The target is a PadR family transcriptional regulator from Bacillales.

Target sequence: MEIDRDFIRGSTALLILSLLEREGELYGYQITKLIKDRTEGILDFKEGTLYPALYKLEEDAFITSEWIDTTGRKRRYYRITAKGKERLSQKKKEWNVFTRLVNGVIDYA

Starting binder sequence: GFKEKIKEFKKLKKKLIKELKKAVRKLGIKSKKDAVRLARQVAGPLHSFFDDEDYPDEDRKEAEDLIEEALAELEKIAEEIAEELAQ

Computed backbone of the complex, before any changes:
């Protein structure tokens, strides 16, 4: 089953912020793998989608990042900020309202 | 195969490093923030390089490591040139 990219694109920030709030600190592979595993393989965010979303979130100060070098391998770890937690809370509220309204139209009997 | 894909990734990375150096100097980038932003823009093709197929998890993890290493290298290069221009 494939989901329309328009639906997926609108959820990227919500998913990333939610994972970081829950897990604390993650690098890119961990983010994509957790999303894929928790959606039964349906949401497979490729790197070309992931990194622009991470950059935008960081530019807007919703997340921060740090390069960590362990055994000669550099990985950028991301963390949610207080501003990001507020953004996440607002996006969760918006998602709940939006889905209720859409379902009201779709399921109208 | 994946080994040949890695070789092509490294060739693209070398090309993009040359383009980045030229762009930082042409635009007169002197701040770390602007250097990182430019490096991330130039790195666009590297982000999506492995998007073309559904690679096994092991290969996806290696691809991520290659991308992260390349991003770190591009950012460092851009920051170093920006620091040089700021002096």
């Amino acid at each position: 089953m494939e989901i329309d990219r328009d639906f997926i694109r609108g959820s990227t920030a919500l998913l990333i912020l939610s994972l970081l709030e829950r897990e604390g600190e993650l690098y890119g592979y961990q983010i994509t793998k957790l999303i894929k595993d928790r959606t039964e393989g349906i949401l497979d965010f490729k790197e070309g989608t992931l990194y622009p979303a991470l950059y935008k979130l960081e530019e807007d100060a919703f997340i921060t990042s740090e390069w960590i070098d362990t055994t000669g391998r550099k990985r950028r770890y991301y963390r949610i900020t207080a501003k990001g937690k507020e953004r996440l809370s607002q996006k969760k509220k918006e998602w709940n309202v939006f889905t209720r309204l859409v379902n009201g139209v779709i399921d109208y009997a | 195969g994946f080994k040949e894909k890695i070789k092509e990734f490294k060739k693209l990375k070398k090309k993009l490093i040359k383009e980045l150096k030229k762009a930082v100097r042409k635009l007169g980038i002197k701040s770390k923030k602007d250097a990182v932003r430019l490096a991330r823009q130039v790195a666009g093709p590297l982000h999506s390089f492995f998007d073309d197929e559904d690679y096994p998890d092991e290969d996806r993890k290696e691809a991520e490591d290659l991308i992260e290493e390349a991003l770190a290298e591009l950012e460092k290069i851009a920051e170093e040139i920006a620091e040089e221009l700021a002096q």

All structures and binding outcomes here are computed, and experiments would be needed to confirm them.

## Glu68 to Arg

Swapping binder Glu68 to Arg gives a much poorer predicted binder than the starting design. The glutamate, in helix 3, hydrogen bonds to target Tyr51 and rests against it and Trp67. The mutant cannot be placed reliably, perhaps because a long, positive side chain fits badly near the target's basic stretch from Arg73 to Arg76.

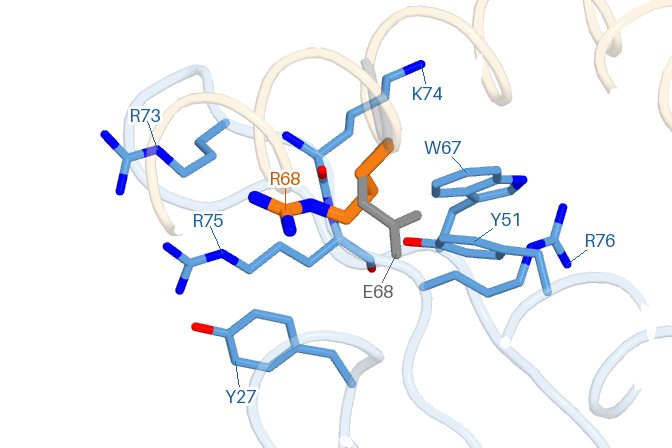
Binder Glu68 to Arg, overlaid on the earlier pose, with the old side chain gray, the new one orange and target residues, including Tyr51, Trp67 and Arg76, blue. Here and below, any dashes link polar atoms that lie close in one sampled model; the text follows the consensus of the predictions, so the two can differ.

## Asp51 to Ile

Predicted binding is greatly reduced by Asp51 to Ile, in the loop between binder helices 2 and 3. The aspartate lies against target Lys46 and hydrogen bonds to the backbone of Glu47 and Gly48. An isoleucine side chain cannot make those bonds, which may be why no dependable bound arrangement emerges.

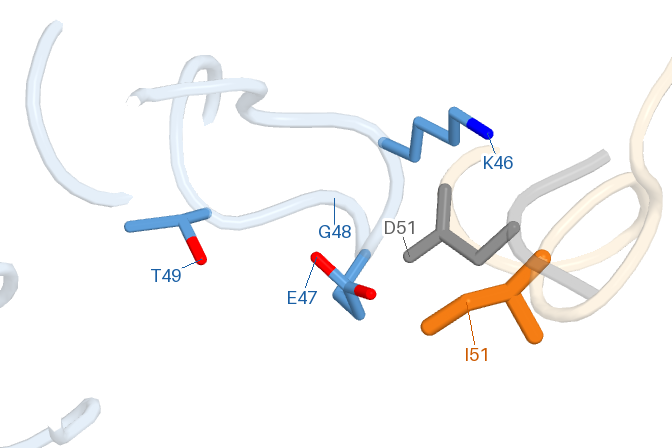
Binder Asp51 to Ile, beside target Lys46, Glu47 and Gly48.

## Asp51 to Asn

With Asp51 to Asn, the binder is less likely to bind, by the model. Asparagine still touches target Lys46 but loses both backbone hydrogen bonds. Since its size is similar, the site appears to need the carboxylate, a strong acceptor for backbone NH groups, despite the like charge of target Glu47.

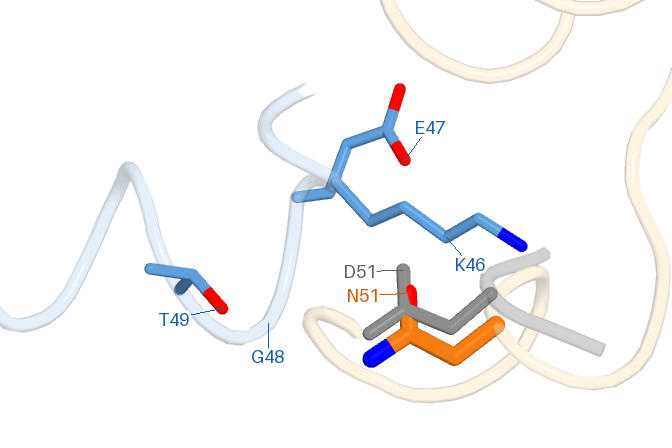
Binder Asp51 to Asn, with target Lys46 through Thr49.

## Lys61 to Pro

The modelled interface deteriorates with Lys61 to Pro in binder helix 3. Contact with target Tyr29 survives, but binder Glu53 and Asp54 lose their hydrogen bond and salt bridge to target Lys46. Proline may distort the helix and shift the preceding loop.

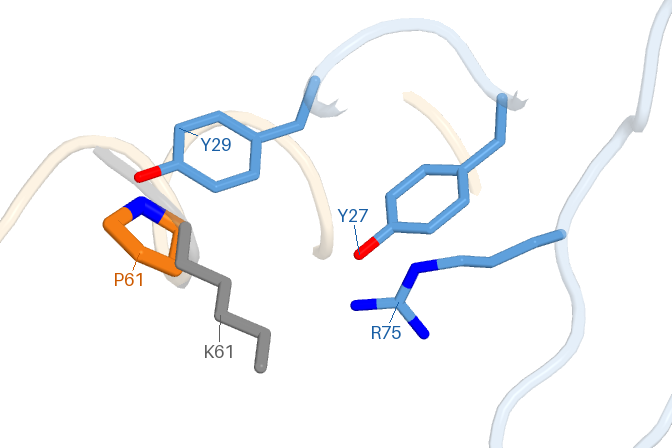
Binder Lys61 to Pro, near target Tyr29 and Arg75.

## His47 to Val

His47 to Val, in binder helix 2, makes a better predicted binder and replaces the start as the best design so far. Valine keeps the contact with target Tyr51, giving up histidine's packing and hydrogen bond with Tyr55 and a backbone bond to Gly48. Meanwhile, binder Glu68 gains a hydrogen bond to the backbone of target Arg76. The smaller side chain may let the helices settle more favorably.

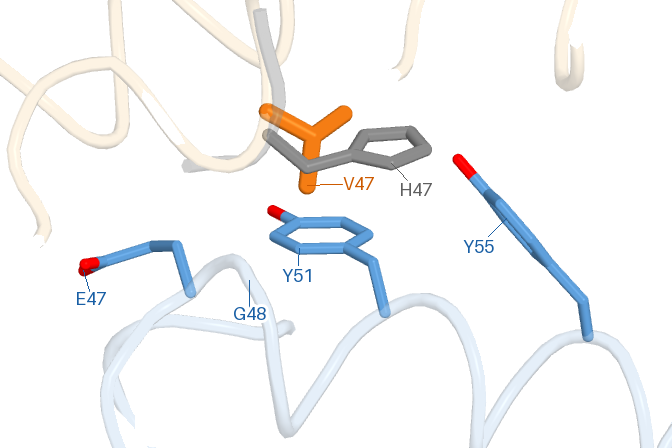
Binder His47 to Val, with target Gly48, Tyr51 and Tyr55.

## Lys61 to Leu

On the Val47 binder, Lys61 to Leu leaves predicted binding essentially unchanged and is not kept. Leucine also leans on target Tyr29 and removes a positive charge near Arg75. Binder Arg60 and Glu68 gain packing, while Asp57 loses its salt bridge to target Lys36, so the effects may cancel.

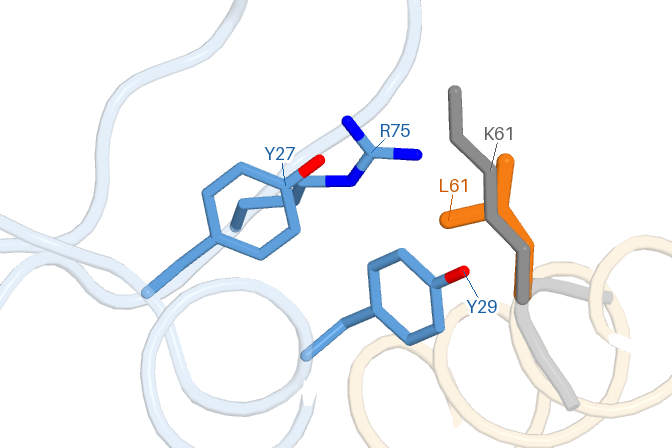
Binder Lys61 to Leu, beside target Tyr27, Tyr29 and Arg75.

## Glu68 to Leu

The binder mutant Glu68 to Leu is far less likely to bind, by the model, than the best design so far. Leucine sits against target Tyr51 and Trp67 but cannot hydrogen bond to Tyr51 or the Arg76 backbone. Polar contacts with target Lys36, Phe45 and Lys46 also vanish. Hydrophobic packing seems a poor substitute for hydrogen bonding here.

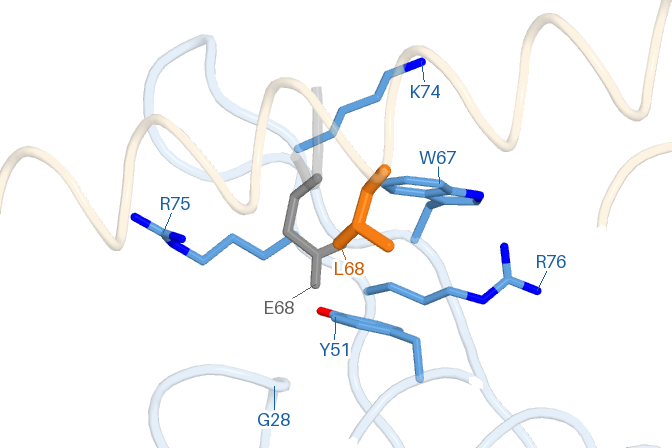
Binder Glu68 to Leu, among target Tyr51, Trp67 and Arg76.

## Arg40 to Met

Arg40 to Met, in binder helix 2, reduces predicted binding. Methionine preserves the packing against target Tyr55 but forfeits the salt bridge to Glu58, and links to target Lys36 and Lys46 go too. The bridge probably matters more than any repulsion from nearby target Arg76.

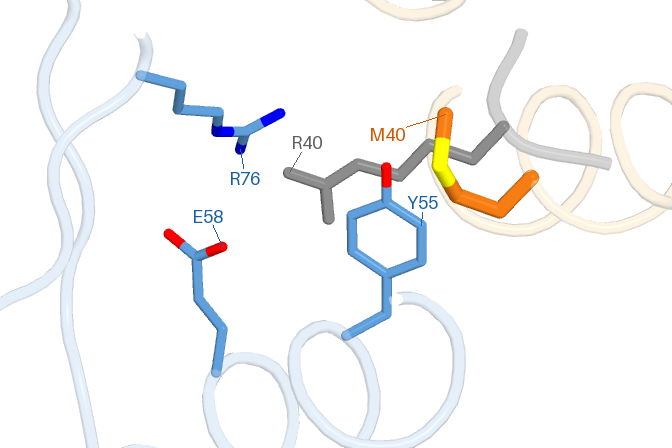
Binder Arg40 to Met, with target Tyr55, Glu58 and Arg76.

## Asp65 to Glu

The modelled interface is about as good after Asp65 to Glu in binder helix 3, and Asp stays. Either acid forms salt bridges with target Arg73 and Arg75, suggesting that charge counts more than length. Neighboring binder Glu64 loses some contact with target Tyr29 and Tyr51 at no evident net cost.

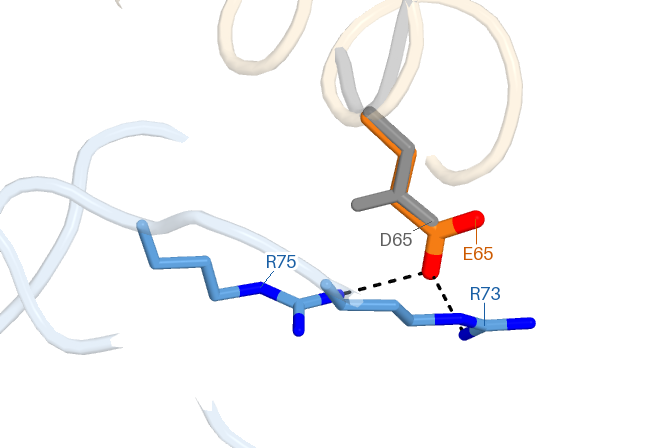
Binder Asp65 to Glu, next to target Arg73 and Arg75.

## Glu64 to Ser

Predicted binding is improved by Glu64 to Ser in binder helix 3, which joins Val47 in the best design so far. Glutamate touches target Gly28 and hydrogen bonds to Tyr51 and the Tyr29 backbone, but lies close to the negative Glu47. Serine retains only packing against Tyr29, while binder Val47 and Arg60 gain packing with target Glu47 and Tyr29, respectively. Relief of repulsion or crowding may outweigh the lost bonds, which include a salt bridge to target Lys36.

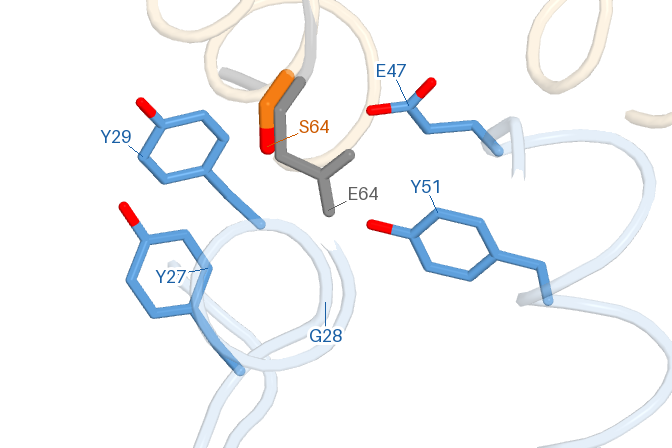
Binder Glu64 to Ser, among target Tyr29, Glu47 and Tyr51.

## Lys61 to Leu alongside Ser64

Repeated in the binder carrying Ser64, Lys61 to Leu makes no real difference to predicted binding, so Lys remains. Both residues contact target Tyr29, and removing the charge near Arg75 again seems to matter little.

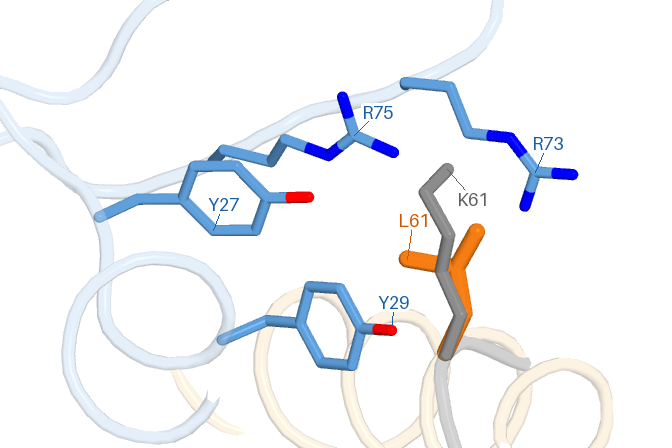
Binder Lys61 to Leu, with target Tyr29, Arg73 and Arg75.

## Ser48 to Ala

Ser48 to Ala, in binder helix 2, yields a comparable predicted binder and is not carried forward. Either side chain only grazes target Gly48, so the hydroxyl probably contributes little.

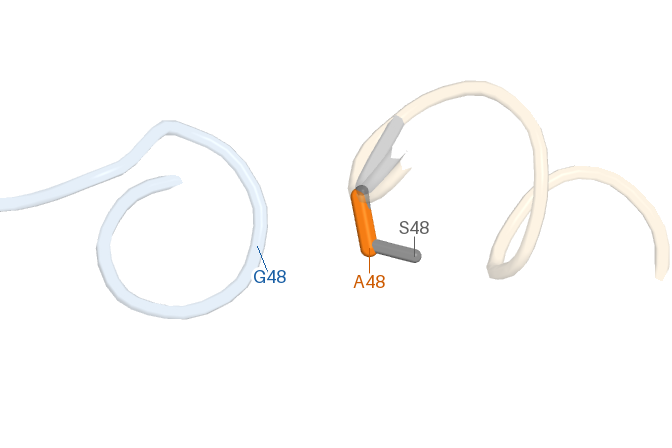
Binder Ser48 to Ala, opposite target Gly48.

## Glu68 to Gln

By the model, the binder is about equally likely to bind with Glu68 to Gln, and Glu is retained. Glutamine preserves the hydrogen bonds to target Tyr51 and the Arg76 backbone and adds packing with Trp67 and Arg75. Binder Glu62 gains a salt bridge to target Arg73, while binder Ile67 and Leu71 lose contact with target Tyr51. Position 68 appears to need hydrogen bonding more than negative charge.

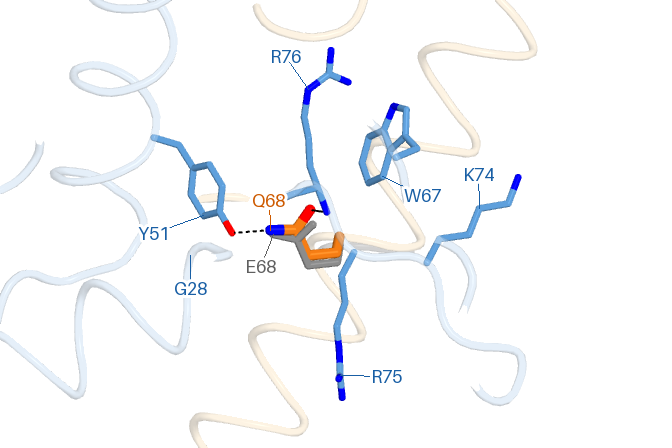
Binder Glu68 to Gln, with target Tyr51, Trp67, Arg75 and Arg76.

## Arg60 to Ile

Predicted binding holds roughly steady with Arg60 to Ile in binder helix 3, and the swap is dropped. Isoleucine stays against target Tyr29 but loses salt bridges to Asp44 and Glu47 and a hydrogen bond to the Phe45 backbone. Removing a positive charge near target Lys36 and Lys46 may compensate.

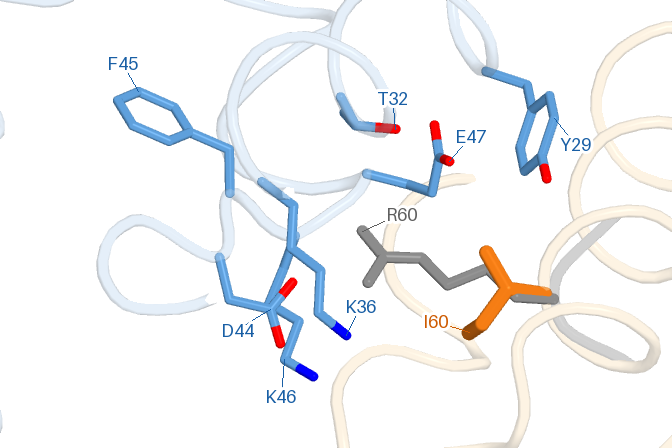
Binder Arg60 to Ile, among target Tyr29, Lys36, Asp44 and Glu47.

## Ile67 to Thr

A poorer predicted binder results from Ile67 to Thr in binder helix 3. Isoleucine fits against target Glu47 and Tyr51, whereas the smaller, more polar threonine scarcely reaches Tyr51. Binder Arg60 also loses its hold on target Tyr29 and Glu47. Nonpolar bulk seems to support this patch.

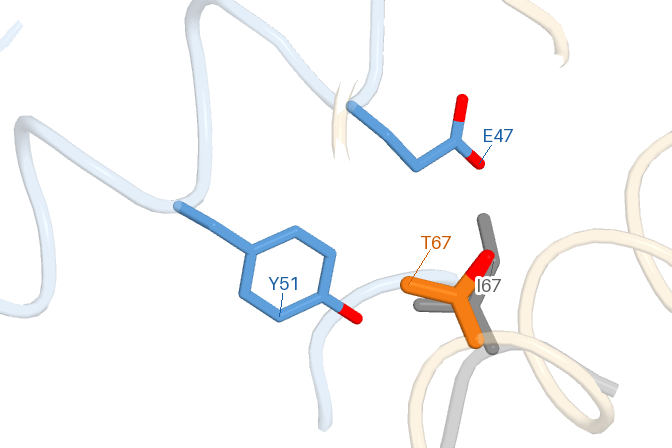
Binder Ile67 to Thr, beside target Glu47 and Tyr51.

## Glu68 to Asp

With binder Glu68 to Asp, the modelled interface improves, and the swap is kept. Aspartate maintains the hydrogen bonds to target Tyr51 and the Arg76 backbone and adds packing with Trp67 and Arg75, while binder Glu62 pairs with target Arg73. Glutamine makes those gains too, so they alone do not explain the result. Here binder Ser64 also gains a hydrogen bond to the target's Tyr29 backbone, suggesting that the shorter side chain lets helix 3 sit closer.

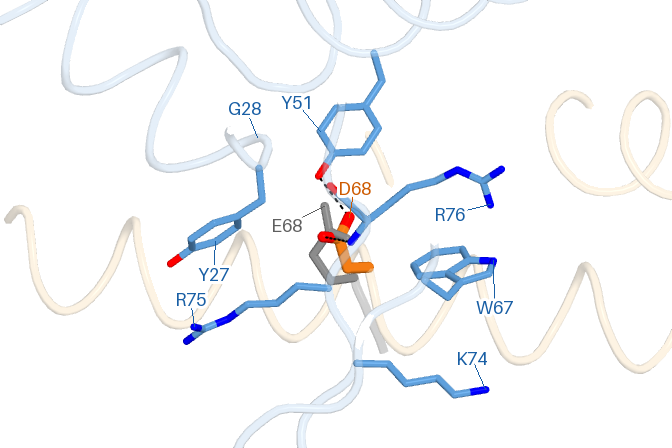
Binder Glu68 to Asp, with target Tyr51, Trp67, Arg75 and Arg76.

## What the target wants

The best design overall combines His47 to Val, Glu64 to Ser and Glu68 to Asp. It is a far better predicted binder than the start, with a confidently modelled interface.

Final binder sequence: GFKEKIKEFKKLKKKLIKELKKAVRKLGIKSKKDAVRLARQVAGPLVSFFDDEDYPDEDRKEASDLIDEALAELEKIAEEIAEELAQ

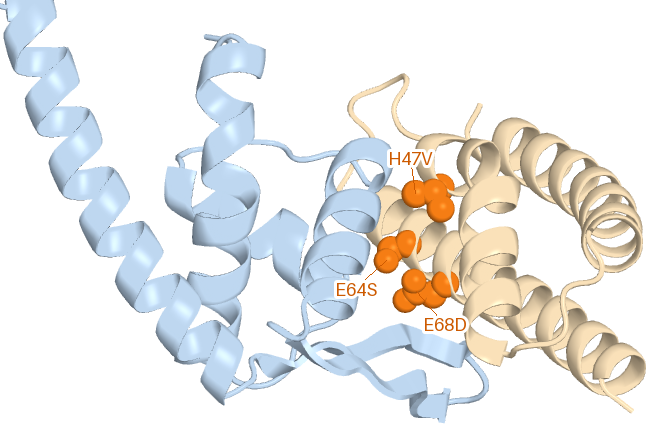
The final complex, with the target pale blue, the binder pale orange and the side chains that differ from the start as orange spheres.

The predictions favor two polar anchors on the binder: Asp51 against the backbone of target Glu47 and Gly48, and a hydrogen-bonding residue at 68, preferably Asp, against target Tyr51 and the Arg76 backbone. They also favor nonpolar Val47 and Ile67 on the binder around target Tyr51, a small residue such as Ser at binder position 64, and binder Arg40 paired with target Glu58.

Other binder positions are more forgiving in the model: 48 accepts Ala, 60 accepts Ile, 61 accepts Leu, and 65 takes either acid opposite target Arg73 and Arg75. The predictions argue against Ile or Asn at 51, Arg or Leu at 68, proline in the helix at 61, losing the charge at 40, and a smaller, polar side chain at 67.